Side-chain swaps in a minibinder against a Hyphomonas protein

The target was the 4'-phosphopantetheinyl transferase domain-containing protein from Hyphomonas.

Target sequence: MLQDFRPFPKCGPAEPGAEGAWFWHSASGRLNEAVLSGADKVRISRLVSDEKRDQLGRNLSQRRELLSHLLAEPAADIAIAHDPEGRPFLPDFPDVSVSFSDSGTANALALVRSGKVGVDVETVRPIGWQAMLPMLSSEVEARDIRSAVEGVSGLAGFFRCWAAKEAILKSAGTGLKGGAPRIHLPREVISGQQDQFSLAHDGLTLRVEIFETGELVLSRAMSV

Starting minibinder: MSIKQKLKKLASEDDEELEKFLEYILEKYGIEALKGLKEEFEGKVDEYSENVVKILKKVIKEAE

Every structure and every change in binding described here came from prediction, and none was measured.

Mutant E32L/E39K/E40R/D46E — predicted effect: strongly unfavorable for binding. The mutant could not be placed reliably on the target, so only the old contacts offered clues. Binder E39 and E40, both in helix 3, had engaged target R125, the first through a backbone hydrogen bond and the second through a salt bridge. Turning both positive may have set up repulsion with that arginine, though no swap was isolated. The starting design remained the parent sequence.

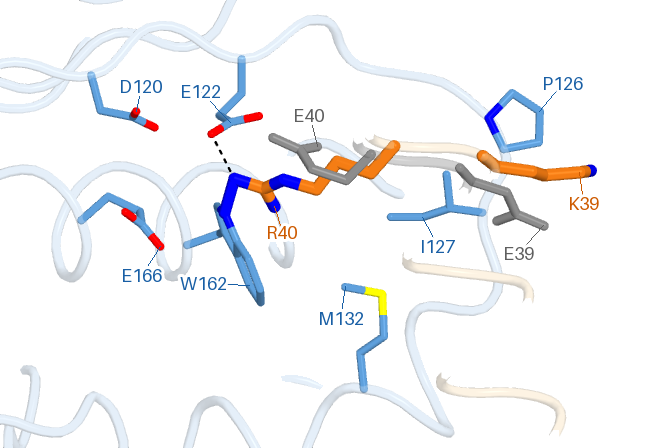
Binder swaps E40R and E39K near target E122, I127 and W162, with old side chains in gray, new ones in orange and target residues in blue. Only one of the repeated predictions is pictured each time, with dashes for its possible hydrogen bonds; the discussion ignores those that don't recur across predictions.

Outcome of K9L: predicted to stabilize the complex with the target. In helix 1, binder K9 had rested against target loop residues P84 and E85 without forming a salt bridge. Leucine kept only the E85 contact. A nonpolar side chain may suit a spot where the charge had no steady partner, but the contacts did not clearly explain the gain. K9L entered the parent sequence.

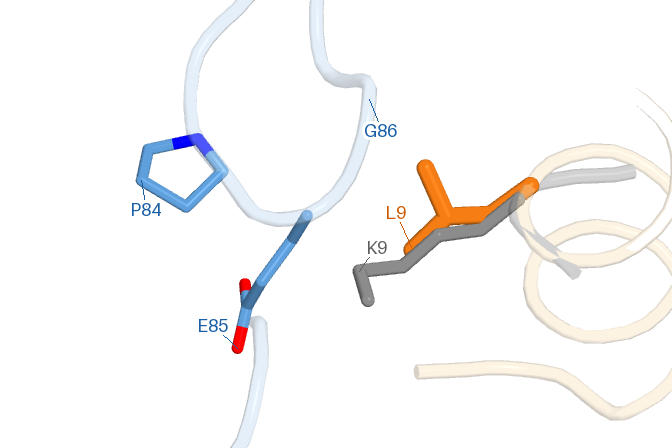
Binder swap K9L beside target P84, E85 and G86.

Introduced into the parent sequence, Y48W produced essentially no net change in computed binding. Binder Y48, in helix 4, had only grazed target R43 and R46. The larger tryptophan ring lay against R43, but the added contact brought no evident benefit, and tyrosine was retained.

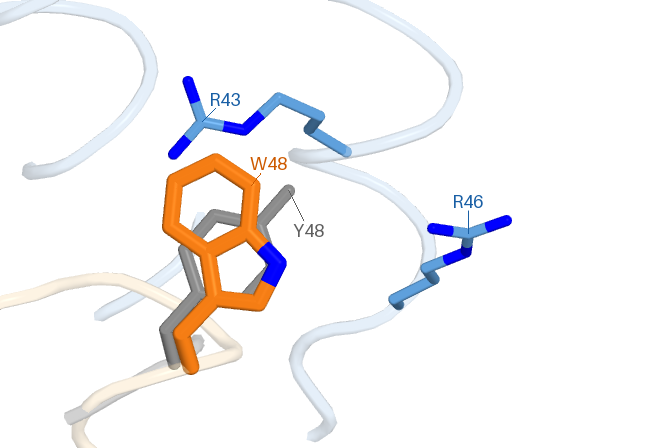
Binder swap Y48W with target R43 and R46.

What I25Y/L37S/E40P/V45F did was sharply reduce predicted binding, leaving no dependable model of the complex. Binder L37 had nestled against target M132 and M135, which the small, polar serine would cover poorly. Proline at binder position 40 removed the charge that paired with target R125 and could have distorted helix 3. The other swaps added bulk where binder I25 had skimmed target M135 and binder V45 had met target K52, Q55 and L56. Any of these could have contributed, and none was kept.

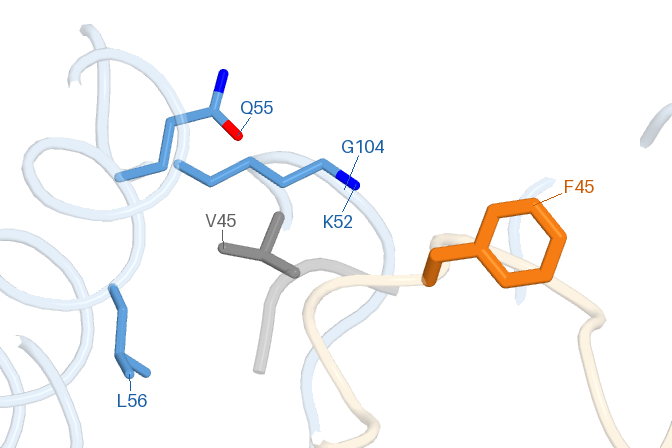
Binder swap V45F, laid onto the earlier design's pose, with target K52, Q55, L56 and G104.

For the V45R mutant, modelled binding was weaker than that of the parent sequence. From its binder loop, arginine hydrogen-bonded to target Q55 and reached G104, but gave up valine's contacts with target K52 and L56. The new polar bond apparently did not repay the loss of a compact hydrophobic fit against the target helix. Valine stayed.

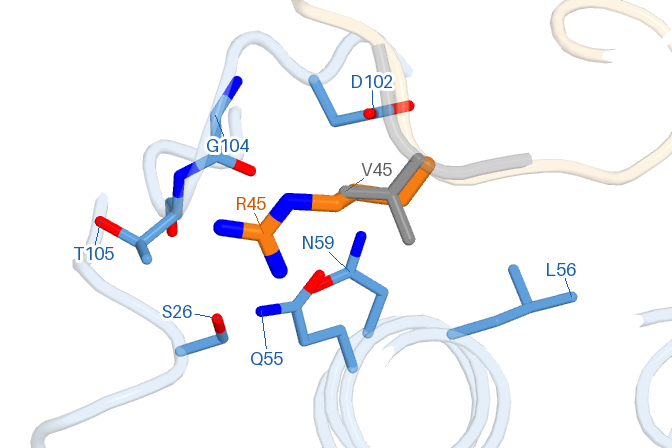
Binder swap V45R among target Q55, L56, N59 and G104.

Mutant E39A — predicted effect: neutral for binding. Alanine preserved the backbone hydrogen bond to target R125 and the contact with I127, losing the hydrogen bond to the target G128 backbone. This suggested that the glutamate's carboxylate contributed little overall. The swap was not carried forward.

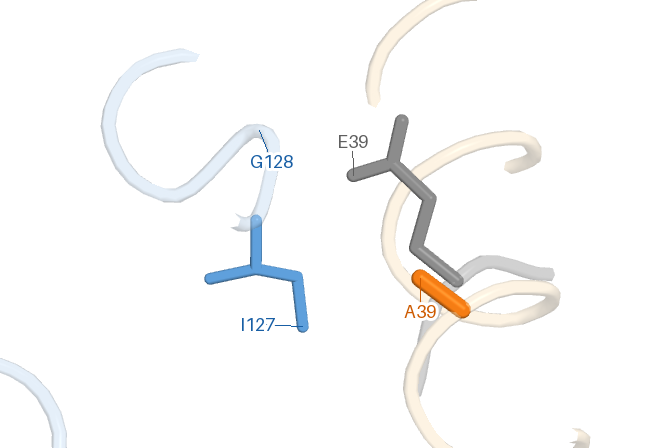
Binder swap E39A next to target I127 and G128.

Outcome of E47K: predicted to destabilize the complex severely. Binder E47, in helix 4, had lain against target R43, R46 and L47 and formed a salt bridge with R43. Lysine held on to R46 alone. There were also small shifts around target M135, but the likeliest cause was the broken salt bridge, together with a positive charge placed beside the target's arginines. E47 was retained.

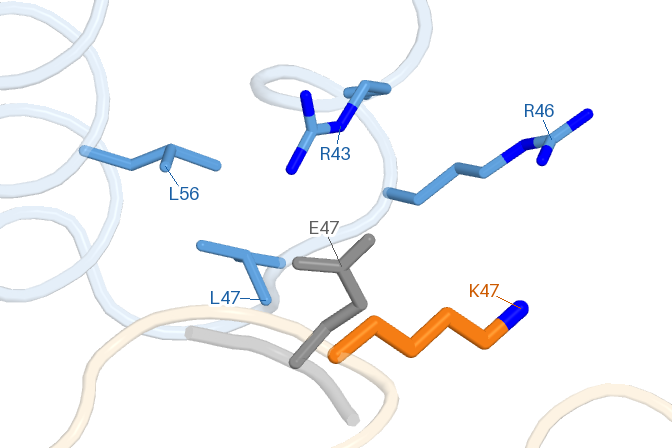
Binder swap E47K with target R43, R46, L47 and L56.

Introduced into the parent sequence, I3K/Y29N/G36P/E40S produced a large loss in predicted binding. No trustworthy bound arrangement emerged. Binder I3 and Y29 had both covered target M135, and their replacements were much more polar. Serine could not supply binder E40's salt bridge to target R125, and proline risked kinking helix 3. These effects could not be separated, and the set was dropped.

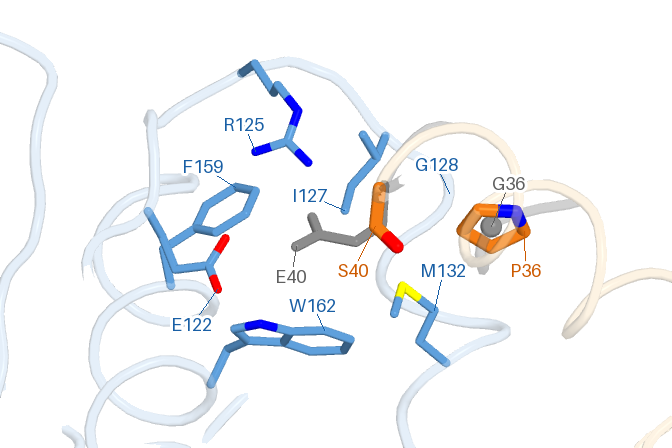
Binder swaps E40S and G36P near target E122, R125, I127, M132 and W162.

What Y29M did was greatly reduce computed binding. At this helix 2 position, methionine touched target P134 and M135 just as tyrosine had, while binder A33 moved from target M135 to A131. So modest a change in contacts did not explain the size of the loss. Possibly the flat, rigid ring fitted against proline and methionine in a way a flexible chain could not. Y29 stayed.

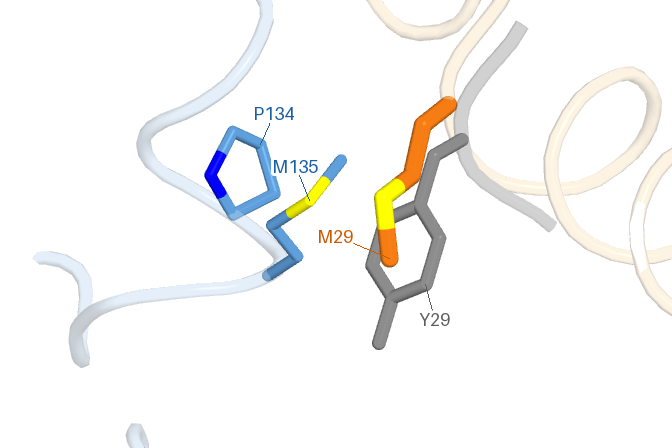
Binder swap Y29M beside target P134 and M135.

For the I3L/L9G/L37R/K44R mutant, expected binding was far weaker than that of the parent sequence, and its position on the target was uncertain. L37R put a charge where leucine had met target M132 and M135, making it a plausible but unproven cause. Glycine could also have loosened helix 1. The more conservative swaps altered binder I3, which had touched target M135, and binder K44, which had hydrogen-bonded to the target D102 backbone. None was adopted.

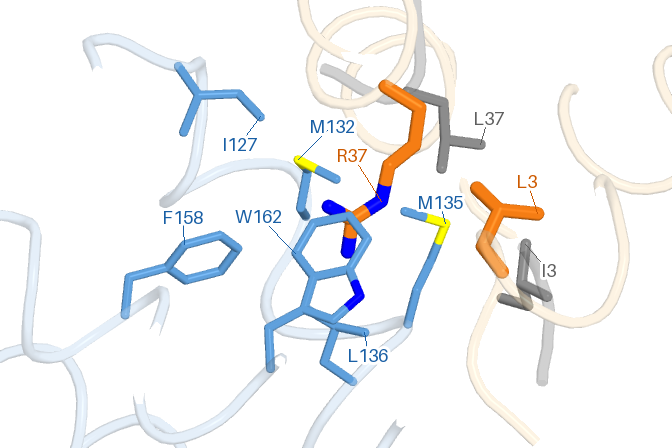
Binder swaps L37R and I3L, laid onto the earlier design's pose, with target M132, M135, L136 and W162.

Mutant G43H — predicted effect: favorable for binding. At the end of binder helix 3, glycine had offered only a backbone-to-backbone hydrogen bond with target G104. Histidine kept that bond, settled against target S103, G104, T123 and R125, and hydrogen-bonded to T123. Binder V45 also gained a backbone hydrogen bond to target D102, and binder E50 gained contact with target K52. The polar ring appeared to fill unused space while finding a bonding partner there. G43H joined the parent sequence.

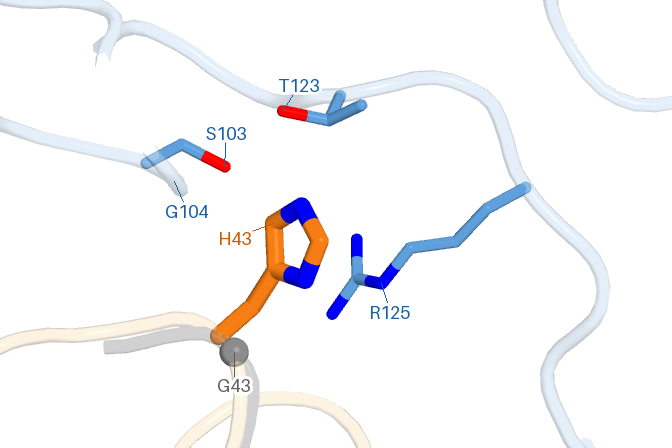
Binder swap G43H among target S103, G104, T123 and R125.

Outcome of E32D: predicted to leave the stability of the complex about unchanged. Either acidic side chain on binder helix 3 merely brushed target A131, consistent with a peripheral position. Binder E50 eased away from target K52 at no apparent cost. E32 was retained.

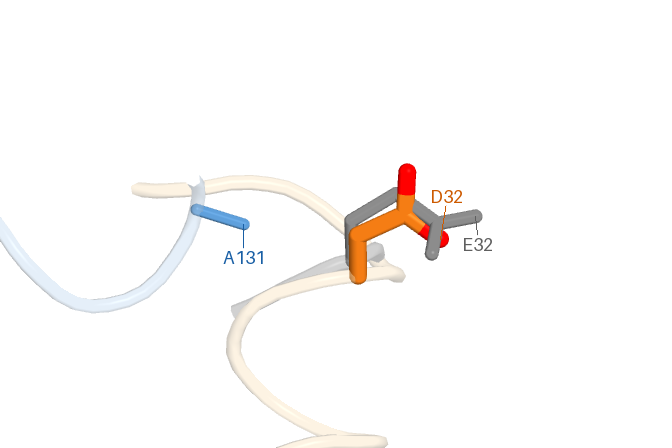
Binder swap E32D near target A131.

Introduced into the parent sequence, I3V/E13R/E39Q/E40Y produced a gain in predicted binding. Binder E40 had paired with target R125 but also sat close to the like-charged target E122. Tyrosine instead leaned on target E122 and W162, hydrogen-bonded to both, and made a backbone hydrogen bond to R125. Binder K44 gained a salt bridge with target E122, perhaps because the neighboring negative charge was gone.

Meanwhile, binder R13 reached from helix 1 to hydrogen-bond with the target P84 backbone, whereas glutamate had made no lasting contact. Binder V3 still touched target M135, and binder Q39 kept the contacts with target I127 and G128 but not the backbone bond to R125. Binder Q5 gained a hydrogen bond to target E166, and some packing was lost elsewhere. The benefit could not be assigned to any one swap, and all four passed into the parent sequence.

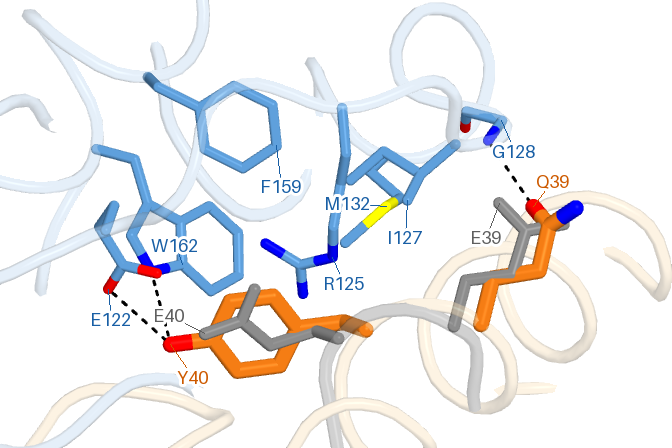
Binder swaps E40Y and E39Q with target E122, R125, I127, G128 and W162.

What K4M did was reduce modelled binding. Binder K4, in helix 1, had formed salt bridges with target strand residues D120 and E122. Methionine preserved the contacts with target W162 and E166 and removed a like-charge pairing with target K170, but lost those bridges. The hydrogen bond from binder Q5 to target E166 and the salt bridge from binder E50 to target K52 also disappeared. A positive charge seemed worth more in this acidic patch than it cost, and K4 stayed.

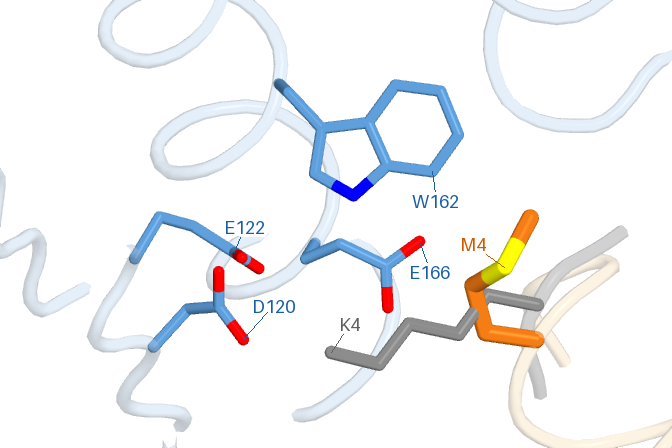
Binder swap K4M among target D120, E122, W162 and E166.

For the V3S/L9A/G36P/D46T mutant, predicted binding was much weaker than that of the parent sequence. Binder S3 lost hold of target M135, while binder A9 still met target E85. Binder P36 pressed against target G128 and M132, and threonine removed the like-charge pairing of binder D46 with target D102. New backbone hydrogen bonds appeared elsewhere, but binder K4 lost contact with target W162 and binder Q5 its bond to target E166. Poorer anchoring of helix 1 or proline strain in helix 3 may have outweighed the additions. The set was discarded.

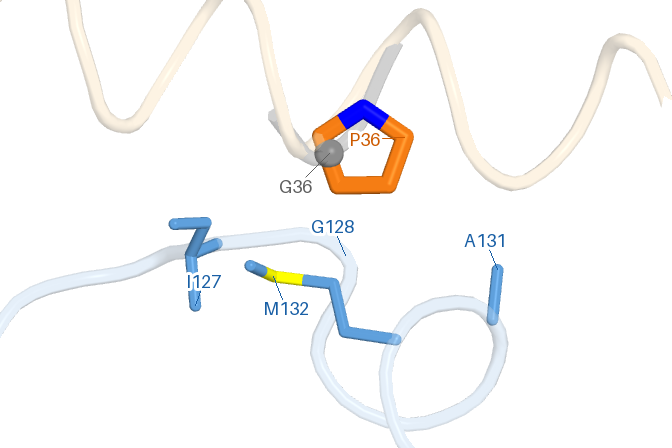
Binder swap G36P near target I127, G128, A131 and M132.

The best design overall carried I3V/K9L/E13R/E39Q/E40Y/G43H. It was predicted to bind far better than the starting design, and its interface was modelled with confidence.

Final sequence: MSVKQKLKLLASRDDEELEKFLEYILEKYGIEALKGLKQYFEHKVDEYSENVVKILKKVIKEAE

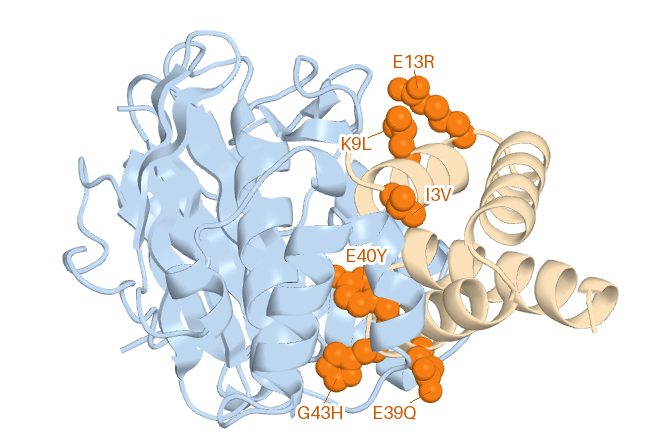
The whole final complex, with the target in pale blue, the binder in pale orange and the side chains that differ from the start as orange spheres.

Taken together, the predictions favored a binder that matched the target's charged patches, with lysine at binder position 4 for target D120 and E122, and glutamate at binder position 47 for target R43. Single swaps also supported tyrosine at 29 against target P134 and M135, histidine at 43 beside target G104 and T123, compact valine at 45 by target Q55, and leucine at 9 by target E85. Evidence from combined swaps was less direct, but pointed to hydrophobic residues at binder positions 3 and 37 around target M135, tyrosine at 40 against target E122 and W162, and arginine at 13 near target P84. Binder positions 32, 39 and 48 tolerated the single swaps tried.

The predictions disfavored removing the charge at binder position 4, reversing it at 47, exchanging the ring at 29 for methionine, and placing arginine at 45. More tentatively, they argued against polar or charged side chains facing the target's methionines, and against introducing proline or glycine within the binder's helices.